# Substitutions in a minibinder against a grass bromodomain protein

Target, a bromo domain-containing protein from Poaceae (possibly a single domain of it): MVEIMNVSKTRLCGKILKKLMDHKGGWLFHKPVDPVLYGIPDYFDVIRNTMDLGTVKKKLTNKQYVTASEFAADVRLTFSNAMKYNPPGNDVHAVAEQLNRIFDSEWRSVVRKWSGRNPRQEQPPMKAVKAQAAINLKSAIPRGLVTCSNSLAKEPSINAMSSKVG

Starting design, a minibinder of 63 residues: MSEYLRSLSDEEFLEAKDEVREMFRRIRSGEDDDEGGYNFSPAELAQMFRQMLAEFFERLRQQ

Predicted complex (target, then binder):
Amino acid sequence: MVEIMNVSKTRLCGKILKKLMDHKGGWLFHKPVDPVLYGIPDYFDVIRNTMDLGTVKKKLTNKQYVTASEFAADVRLTFSNAMKYNPPGNDVHAVAEQLNRIFDSEWRSVVRKWSGRNPRQEQPPMKAVKAQAAINLKSAIPRGLVTCSNSLAKEPSINAMSSKVG
Amino acid sequence: MSEYLRSLSDEEFLEAKDEVREMFRRIRSGEDDDEGGYNFSPAELAQMFRQMLAEFFERLRQQ
Repeated sequence: MVEIMNVSKTRLCGKILKKLMDHKGGWLFHKPVDPVLYGIPDYFDVIRNTMDLGTVKKKLTNKQYVTASEFAADVRLTFSNAMKYNPPGNDVHAVAEQLNRIFDSEWRSVVRKWSGRNPRQEQPPMKAVKAQAAINLKSAIPRGLVTCSNSLAKEPSINAMSSKVG
Repeated sequence: MSEYLRSLSDEEFLEAKDEVREMFRRIRSGEDDDEGGYNFSPAELAQMFRQMLAEFFERLRQQ
């Protein structure tokens, strides 16, 4: 089934995107490639379909993705363009490859969550009845004393950590 | 230039990089900056940015 974009999926896509953009090498991809700024005048001869994470963020915010797969394709295009233009061994290639692996890992995790439906939203009459009974039972339980930890502390082996003075 | 860039903290470096990129954008878009102080050409700003890029990758290799 195609993953139709919605508010919940948009938020999860936004979290992945923020992780990529906040990565220490992520800033390389925040803006469209400017061949004059980078000194790469042949860039548009090699890369026909450009993309960058800043553009992805704008499209996500402006609800321009119909499906989550479209979002993923743009993220992957960003990094595959960089790996196509910059050969293996180049620093940009290495950063793009690393970010692409991070994305694939995060994306797999998010897609698995969409496979699992949240039943809390689909059964309000039956769950409302059971939730009401559980609430009534829980409100009958008095709150006990706060027993601070007789479970004793660990030995923190913190050395030189008084170096906060500084 | 390289010695100056190496003296910057990571945060100062990222701020300086953003500033150079923004100056480049403004000059390329035709926004006037005769009142902005320095009068860099687009080529000079691009060269400064590329020096910053080289410093960034050097820092990455040292980590």

The site on the target comprises Gly25, Trp27, Leu28, Val36, Leu37, Tyr38, Asp91, Val92 and Val95 in helices, with Lys24, His30, Lys31 and Asp34 in loops. The binder meets it mainly through its second and third helices. All structures here are computed models, so every effect on binding is a prediction rather than a measurement. Each mutant is made from, and compared with, the current lead, which is initially the starting design.

## L14V and R28L

The L14V/R28L mutant is predicted to bind the target far worse and is dropped. In the lead's second helix, Leu14 rests against target Trp27, and Arg28 forms a salt bridge with target Asp34. Valine is shorter and less suited to a helix, while leucine cannot pair with a carboxylate. Either could be responsible, and the mutant yields no reliable bound structure to consult.

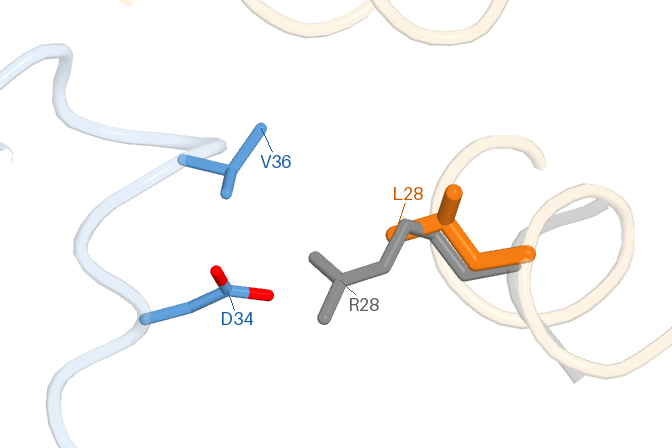
R28L overlaid on the lead's pose near target Asp34 and Val36, with the old side chain in gray, the new one in orange and target residues in blue. Here and below, any dashes link polar atoms that lie close in one sampled model; the text follows the consensus of the predictions, so the two can differ.

## F24I and F57H

With F24I and F57H under evaluation, the result is a far looser predicted binder than the current lead. Binder Phe24 covers target Val36 and Leu37, while Phe57, in the third helix, lies against target Leu28, Asp91 and Val92. The mutant cannot be placed with confidence. Smaller isoleucine and more polar histidine may both cover these largely greasy patches less well.

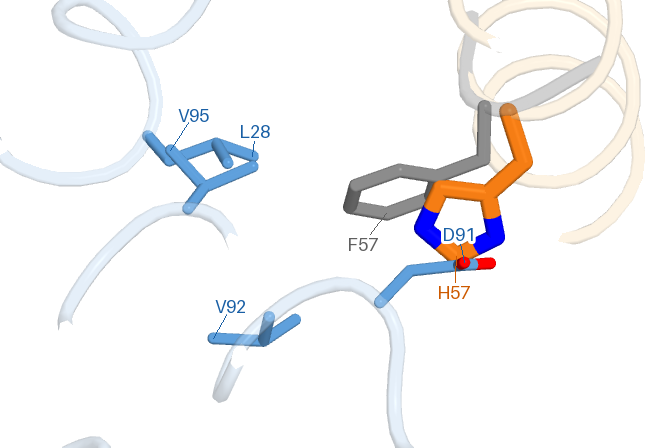
F57H overlaid on the lead's pose, with target Leu28, Asp91, Val92 and Val95.

## F57L

Should F57L be made alone, recognition of the target is predicted to deteriorate. Leucine keeps the contacts with target Leu28 and Val92 but no longer reaches Asp91. As the binder repositions, its Phe56 loses target Lys24, although its Leu60 gains target Gly25 and its Arg61 settles against Asp91. Hydrophobicity alone seems insufficient at position 57, where reach may also matter. Phe57 stays.

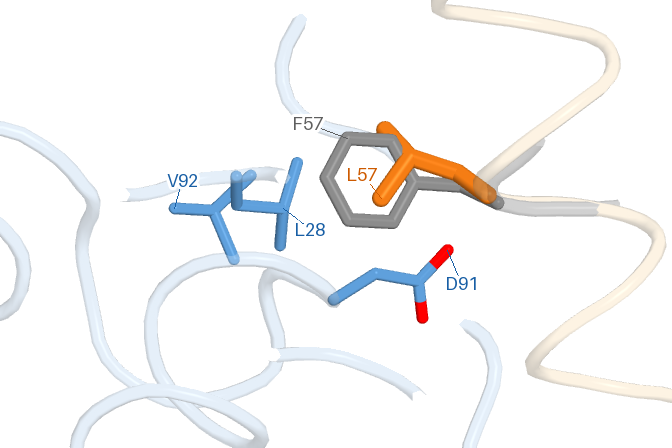
F57L with target Leu28, Asp91 and Val92, the old binder superposed on the new pose.

## K17M, L53Q and F57K

If K17M, L53Q and F57K are made, the binder is expected to bind far worse. In the lead, Lys17 touches target Trp27, and Leu53 lies against target Trp27 and Tyr38. No dependable complex emerges for the mutant. Placing an amide at 53 and a charge at 57 among hydrophobic residues is plausibly costly, but no single substitution can be blamed.

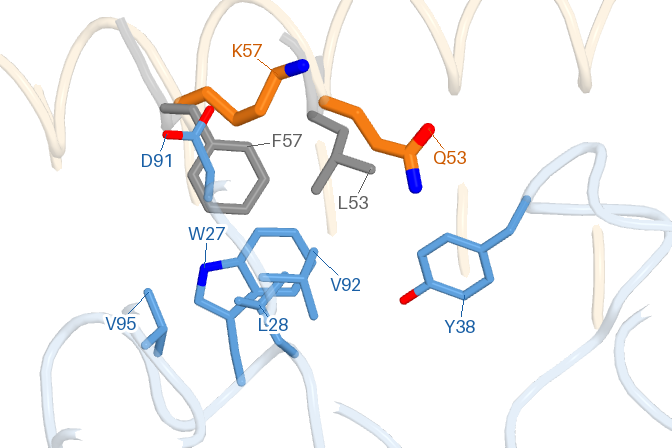
L53Q and F57K overlaid on the lead's pose, with target Trp27, Leu28, Tyr38 and Val92 among the residues drawn.

## L14E and K17M

L14E and K17M together are expected to improve binding, and this mutant becomes the current lead. Both positions still touch target Trp27. In the adjusted pose, binder Asp18 gains a hydrogen bond to Trp27, Arg21 moves against the same ring, and Leu60 reaches target Gly25. Binder Arg21 gives up its hydrogen bond to target Tyr38, and Phe56 loses target Lys24. Flexible, uncharged methionine may suit the indole better than lysine, though this pair cannot establish that.

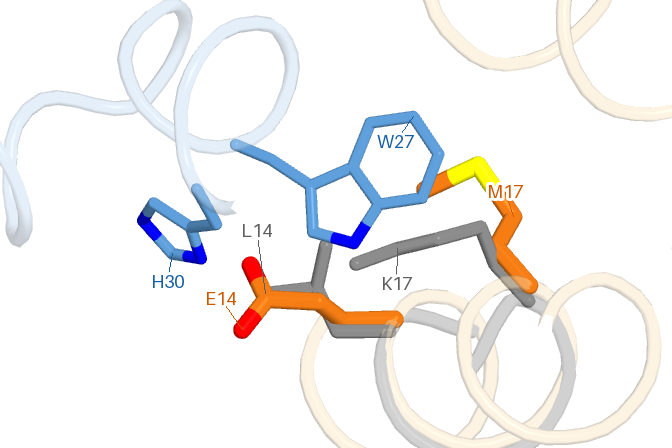
L14E and K17M beside target Trp27 and His30, the old binder superposed on the new pose.

## R50L and L60I

The R50L/L60I mutant brings neither gain nor loss in predicted binding and is not retained. In the third helix, Arg50 donates a hydrogen bond to the backbone of target Leu37, whereas Leu50 makes no lasting contact. Ile60 keeps target Gly25 but exchanges Lys24 for Val95. The hydrogen bond appears dispensable, unless the change at 60 compensates for it.

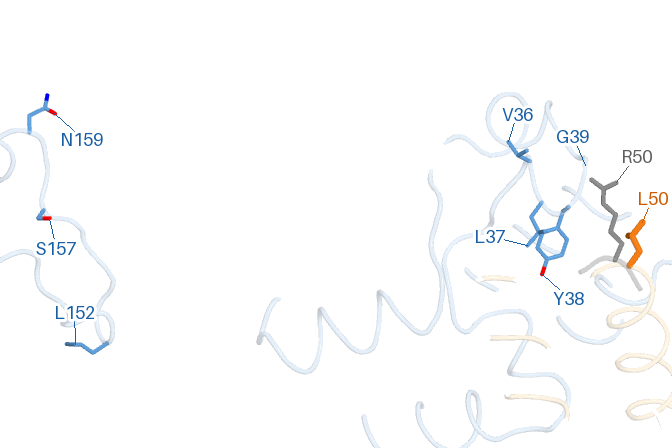
R50L with nearby target residues, including Val36, Leu37, Tyr38 and Gly39.

## R21P, Q47Y and R61K

When R21P, Q47Y and R61K are evaluated, the binder is predicted to be far looser than the current lead. In the lead, Arg21 lies along target Trp27, Lys31 and Leu37, Gln47 touches target Ala160, and Arg61 forms a salt bridge with target Asp91. The mutant has no trustworthy pose. Proline is the natural suspect because it interrupts helical hydrogen bonding, but the bulkier tyrosine and shorter lysine may contribute.

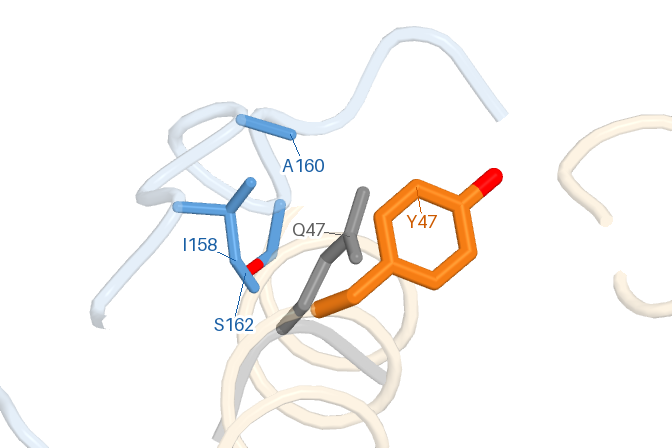
Q47Y overlaid on the lead's pose, with target Ile158, Ala160 and Ser162.

## F49W

Should F49W be introduced, predicted recognition of the target declines, so the lead stands. From the third helix, tryptophan touches the same target residues as phenylalanine: Trp27, Leu37 and Tyr38. The binder nevertheless shifts, and its Arg50 loses the hydrogen bond to the Leu37 backbone. The larger ring gains no new partner and may crowd this hydrophobic cluster.

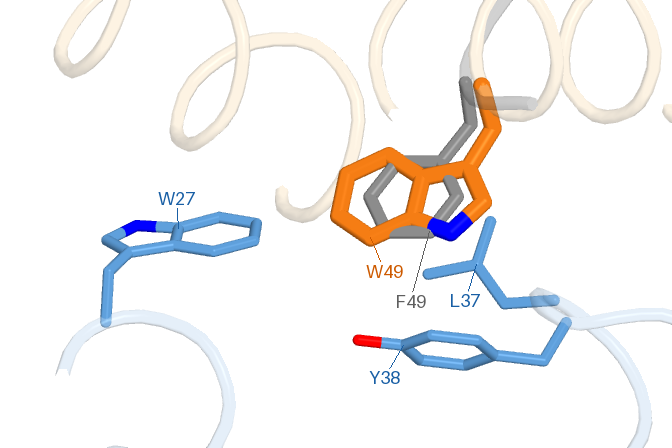
F49W among target Trp27, Leu37 and Tyr38, the old binder superposed on the new pose.

## F13L

If F13L is made, the binder is predicted to bind better, and it becomes the current lead. Neither residue at this second-helix position engages the target consistently. The pose changes, bringing binder Asp18 against target Trp27 while Arg50 loses its backbone hydrogen bond to target Leu37. The benefit is presumably indirect, perhaps arising from how the binder's helices settle together.

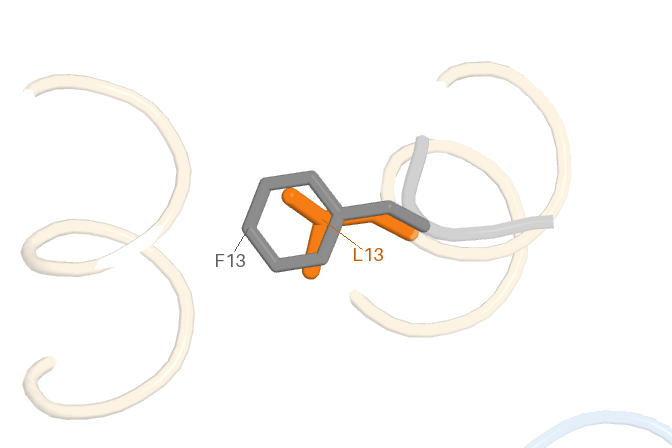
F13L, with no target residue close enough to be drawn.

## R21M

R21M is expected to leave binding essentially as it is, and Arg21 is kept. Methionine touches target Trp27, Lys31 and Leu37, just as arginine does. This suggests that the position works through the length and nonpolar stem of its side chain, with little need for a positive charge.

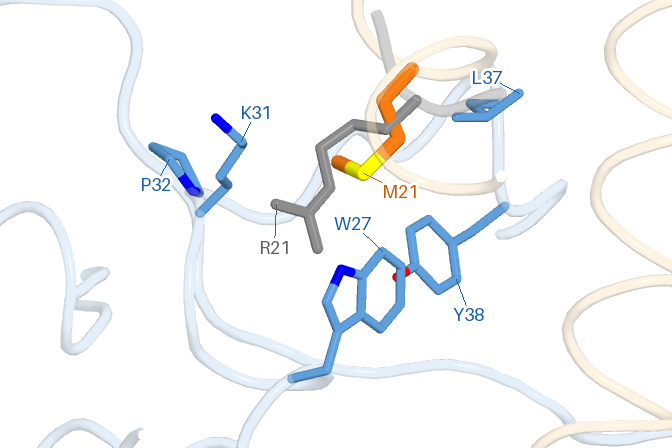
R21M with target Trp27, Lys31, Pro32, Leu37 and Tyr38.

## D33A

The D33A mutant shows no real gain or loss in predicted binding. Position 33 lies in a binder loop and has no persistent target partner as either aspartate or alanine. Binder Gln63 comes to rest against target Lys24 as the pose moves, without evident benefit. The lead is unchanged.

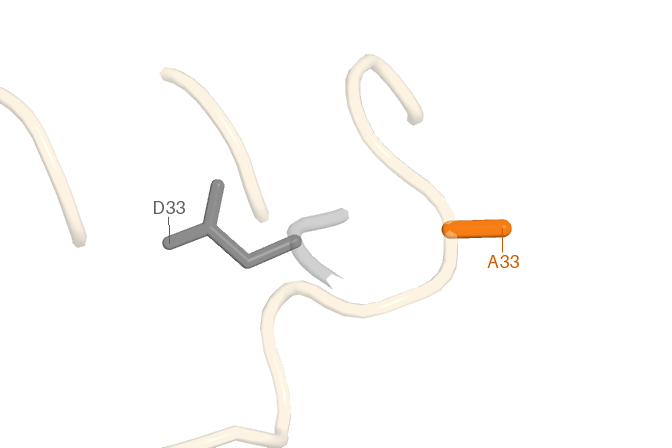
D33A, with no target residue within drawing range.

## S2Q and R26L

Evaluating S2Q with R26L gives a looser predicted binder than the current lead, and both are discarded. Binder position 2 is in the N-terminal loop and position 26 in the second helix, and neither holds the target before or after. The pose moves, but the contacts do not explain the loss.

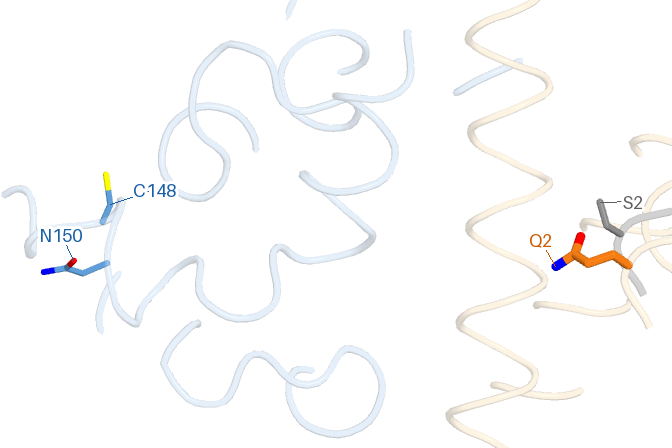
S2Q near target Cys148 and Asn150.

## A46V

Should A46V be made, recognition is predicted to continue much as before. Ala46, in the binder's third helix, only grazes target Leu37. Valine makes fuller contact, and binder Gln63 also settles against target Lys24. Extra hydrophobic contact at this edge of the site apparently adds little, and alanine remains.

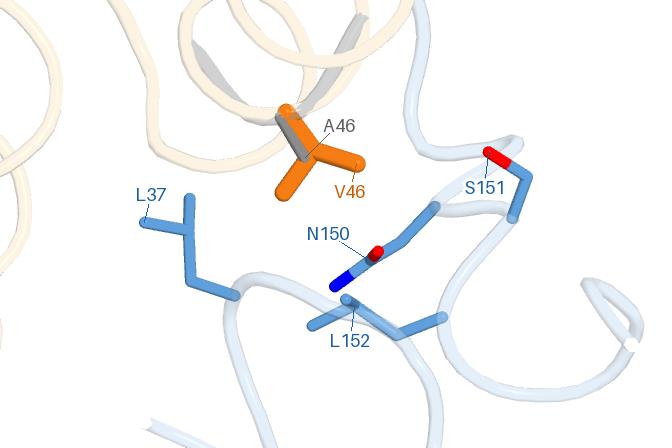
A46V with target Leu37, Asn150, Ser151 and Leu152, the old binder superposed on the new pose.

## D18E, A46L and F57M

If D18E, A46L and F57M are made, the binder is expected to bind about equally well, so the lead is kept. Glu18 preserves the hydrogen bond to target Trp27, trading close packing with the ring for a salt bridge to target Lys31. Leu46 rests against target Leu37. Met57 retains target Leu28, Asp91 and Val92, so it may supply the reach that leucine lacks, although gains elsewhere could mask a cost.

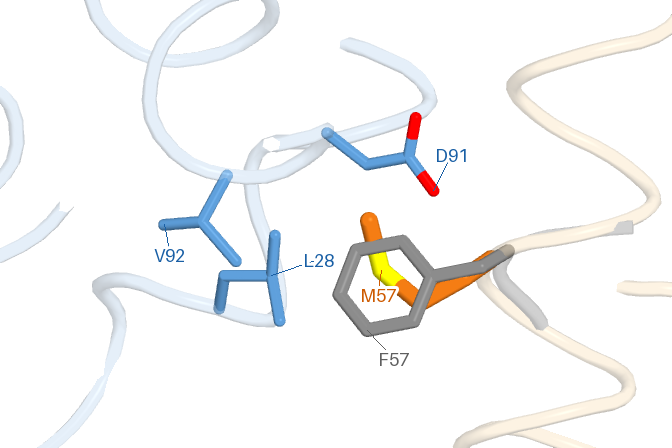
F57M with target Leu28, Asp91 and Val92, the old binder superposed on the new pose.

## E14L

E14L, which restores the starting residue, is expected to leave binding about the same and is not adopted. Leucine and glutamate both lie against target Trp27, so charge seems unimportant here. This points to K17M as the likelier source of the earlier L14E/K17M gain, with the caveat that the binder now also carries Leu13.

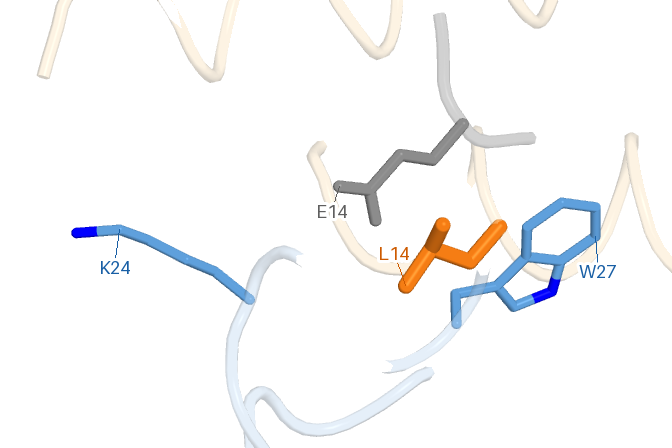
E14L beside target Lys24 and Trp27.

## M1I and A46Y

The M1I/A46Y mutant is predicted to bind worse and is dropped. The binder's first residue has no stable target contact in either form. Tyr46 extends to target Leu37 and Gly39, and the binder shifts. Since valine and leucine appear tolerated at 46, the aromatic ring may be too bulky, although an effect of M1I is not excluded.

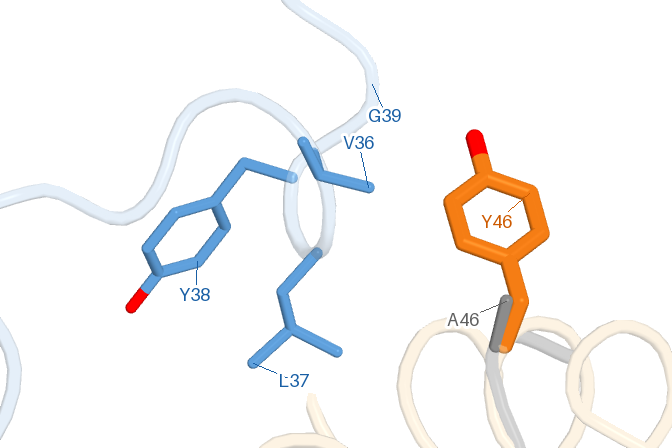
A46Y with target Val36, Leu37, Tyr38 and Gly39, the old binder superposed on the new pose.

## E19A and Y38F

With E19A and Y38F under evaluation, the binder is predicted to be about as tight as the current lead, which is retained. Position 19, in the second helix, makes no regular target contact either way. The binder's own Tyr38, a loop residue, is likewise unengaged, and its phenylalanine replacement merely brushes target Lys138. Binder Gln63 again settles against target Lys24, to no apparent advantage.

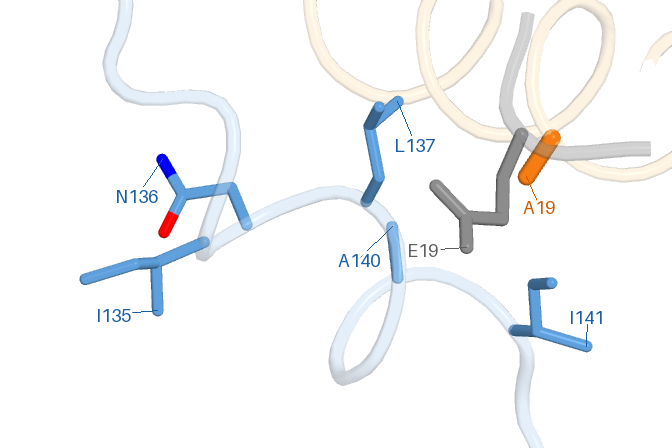
E19A near target Ile135, Asn136, Leu137, Ala140 and Ile141.

## M1H, E19Y and F49L

Should M1H, E19Y and F49L be made, recognition is predicted to improve, and this mutant becomes the current lead. His1 and Tyr19 form no lasting target contacts, while Leu49 keeps target Trp27, Leu37 and Tyr38. In the new pose, binder Leu53 gains Trp27 and Phe56 regains target Lys24, although Asp18 is left with only its hydrogen bond to Trp27. A smaller residue at 49 may let the helix sit closer, consistent with the F49W result, but credit belongs to the three substitutions jointly.

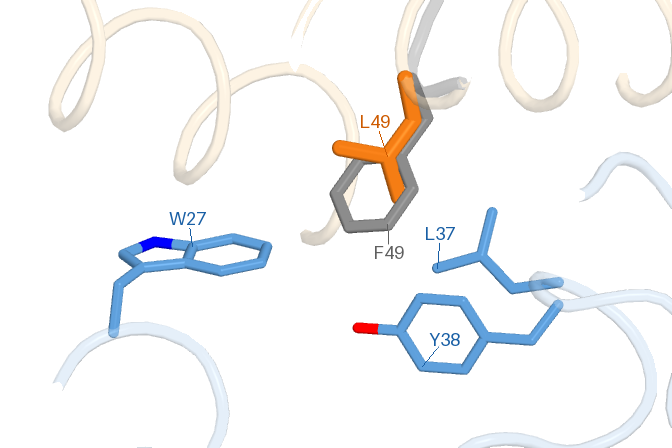
F49L among target Trp27, Leu37 and Tyr38, the old binder superposed on the new pose.

## The final design

The best design overall is this last mutant: HSEYLRSLSDEELEEAMDYVREMFRRIRSGEDDDEGGYNFSPAELAQMLRQMLAEFFERLRQQ

It carries M1H, F13L, L14E, K17M, E19Y and F49L. Its interface is modelled with confidence, and it is predicted to bind far better than the starting design.

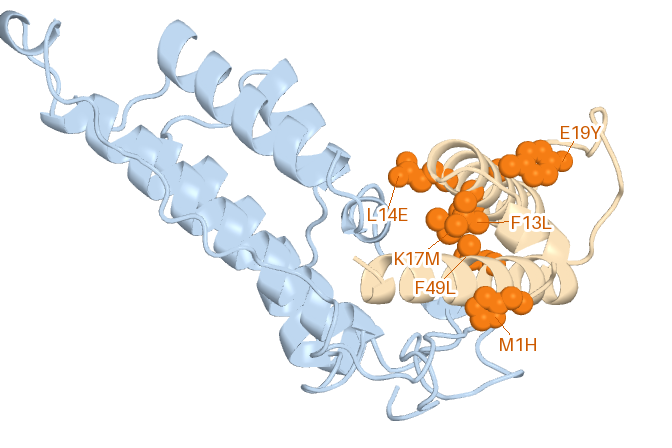
The whole final complex, with the target in pale blue, the binder in pale orange and side chains that differ from the start as orange spheres.

## What the target wants from a binder

The predictions favor a largely nonpolar face built around target Trp27. From the second helix, this means methionine at 17, a long side chain such as arginine or methionine at 21, and an acidic hydrogen-bond acceptor at 18. Position 14 accepts leucine or glutamate, and leucine is preferred to phenylalanine at 13, apparently indirectly. From the third helix, Leu49 and Leu53 meet target Trp27 and Tyr38, while Phe56 and Leu60 cover the region around target Lys24 and Gly25.

On the flanks, the favored design keeps Phe24 against target Val36 and Leu37, and Phe57 against target Leu28 and Val92, where methionine may also serve. Binder Arg28 and Arg61 pair with target Asp34 and Asp91, although neither salt bridge is tested in isolation.

The predictions most directly disfavor tryptophan at 49 and leucine at 57. Combined mutants also caution against proline at 21, polar residues at 53 and 57, and tyrosine at 46. Side chains that fit the existing hydrophobic surface are favored over those that simply add bulk or contacts at its edge.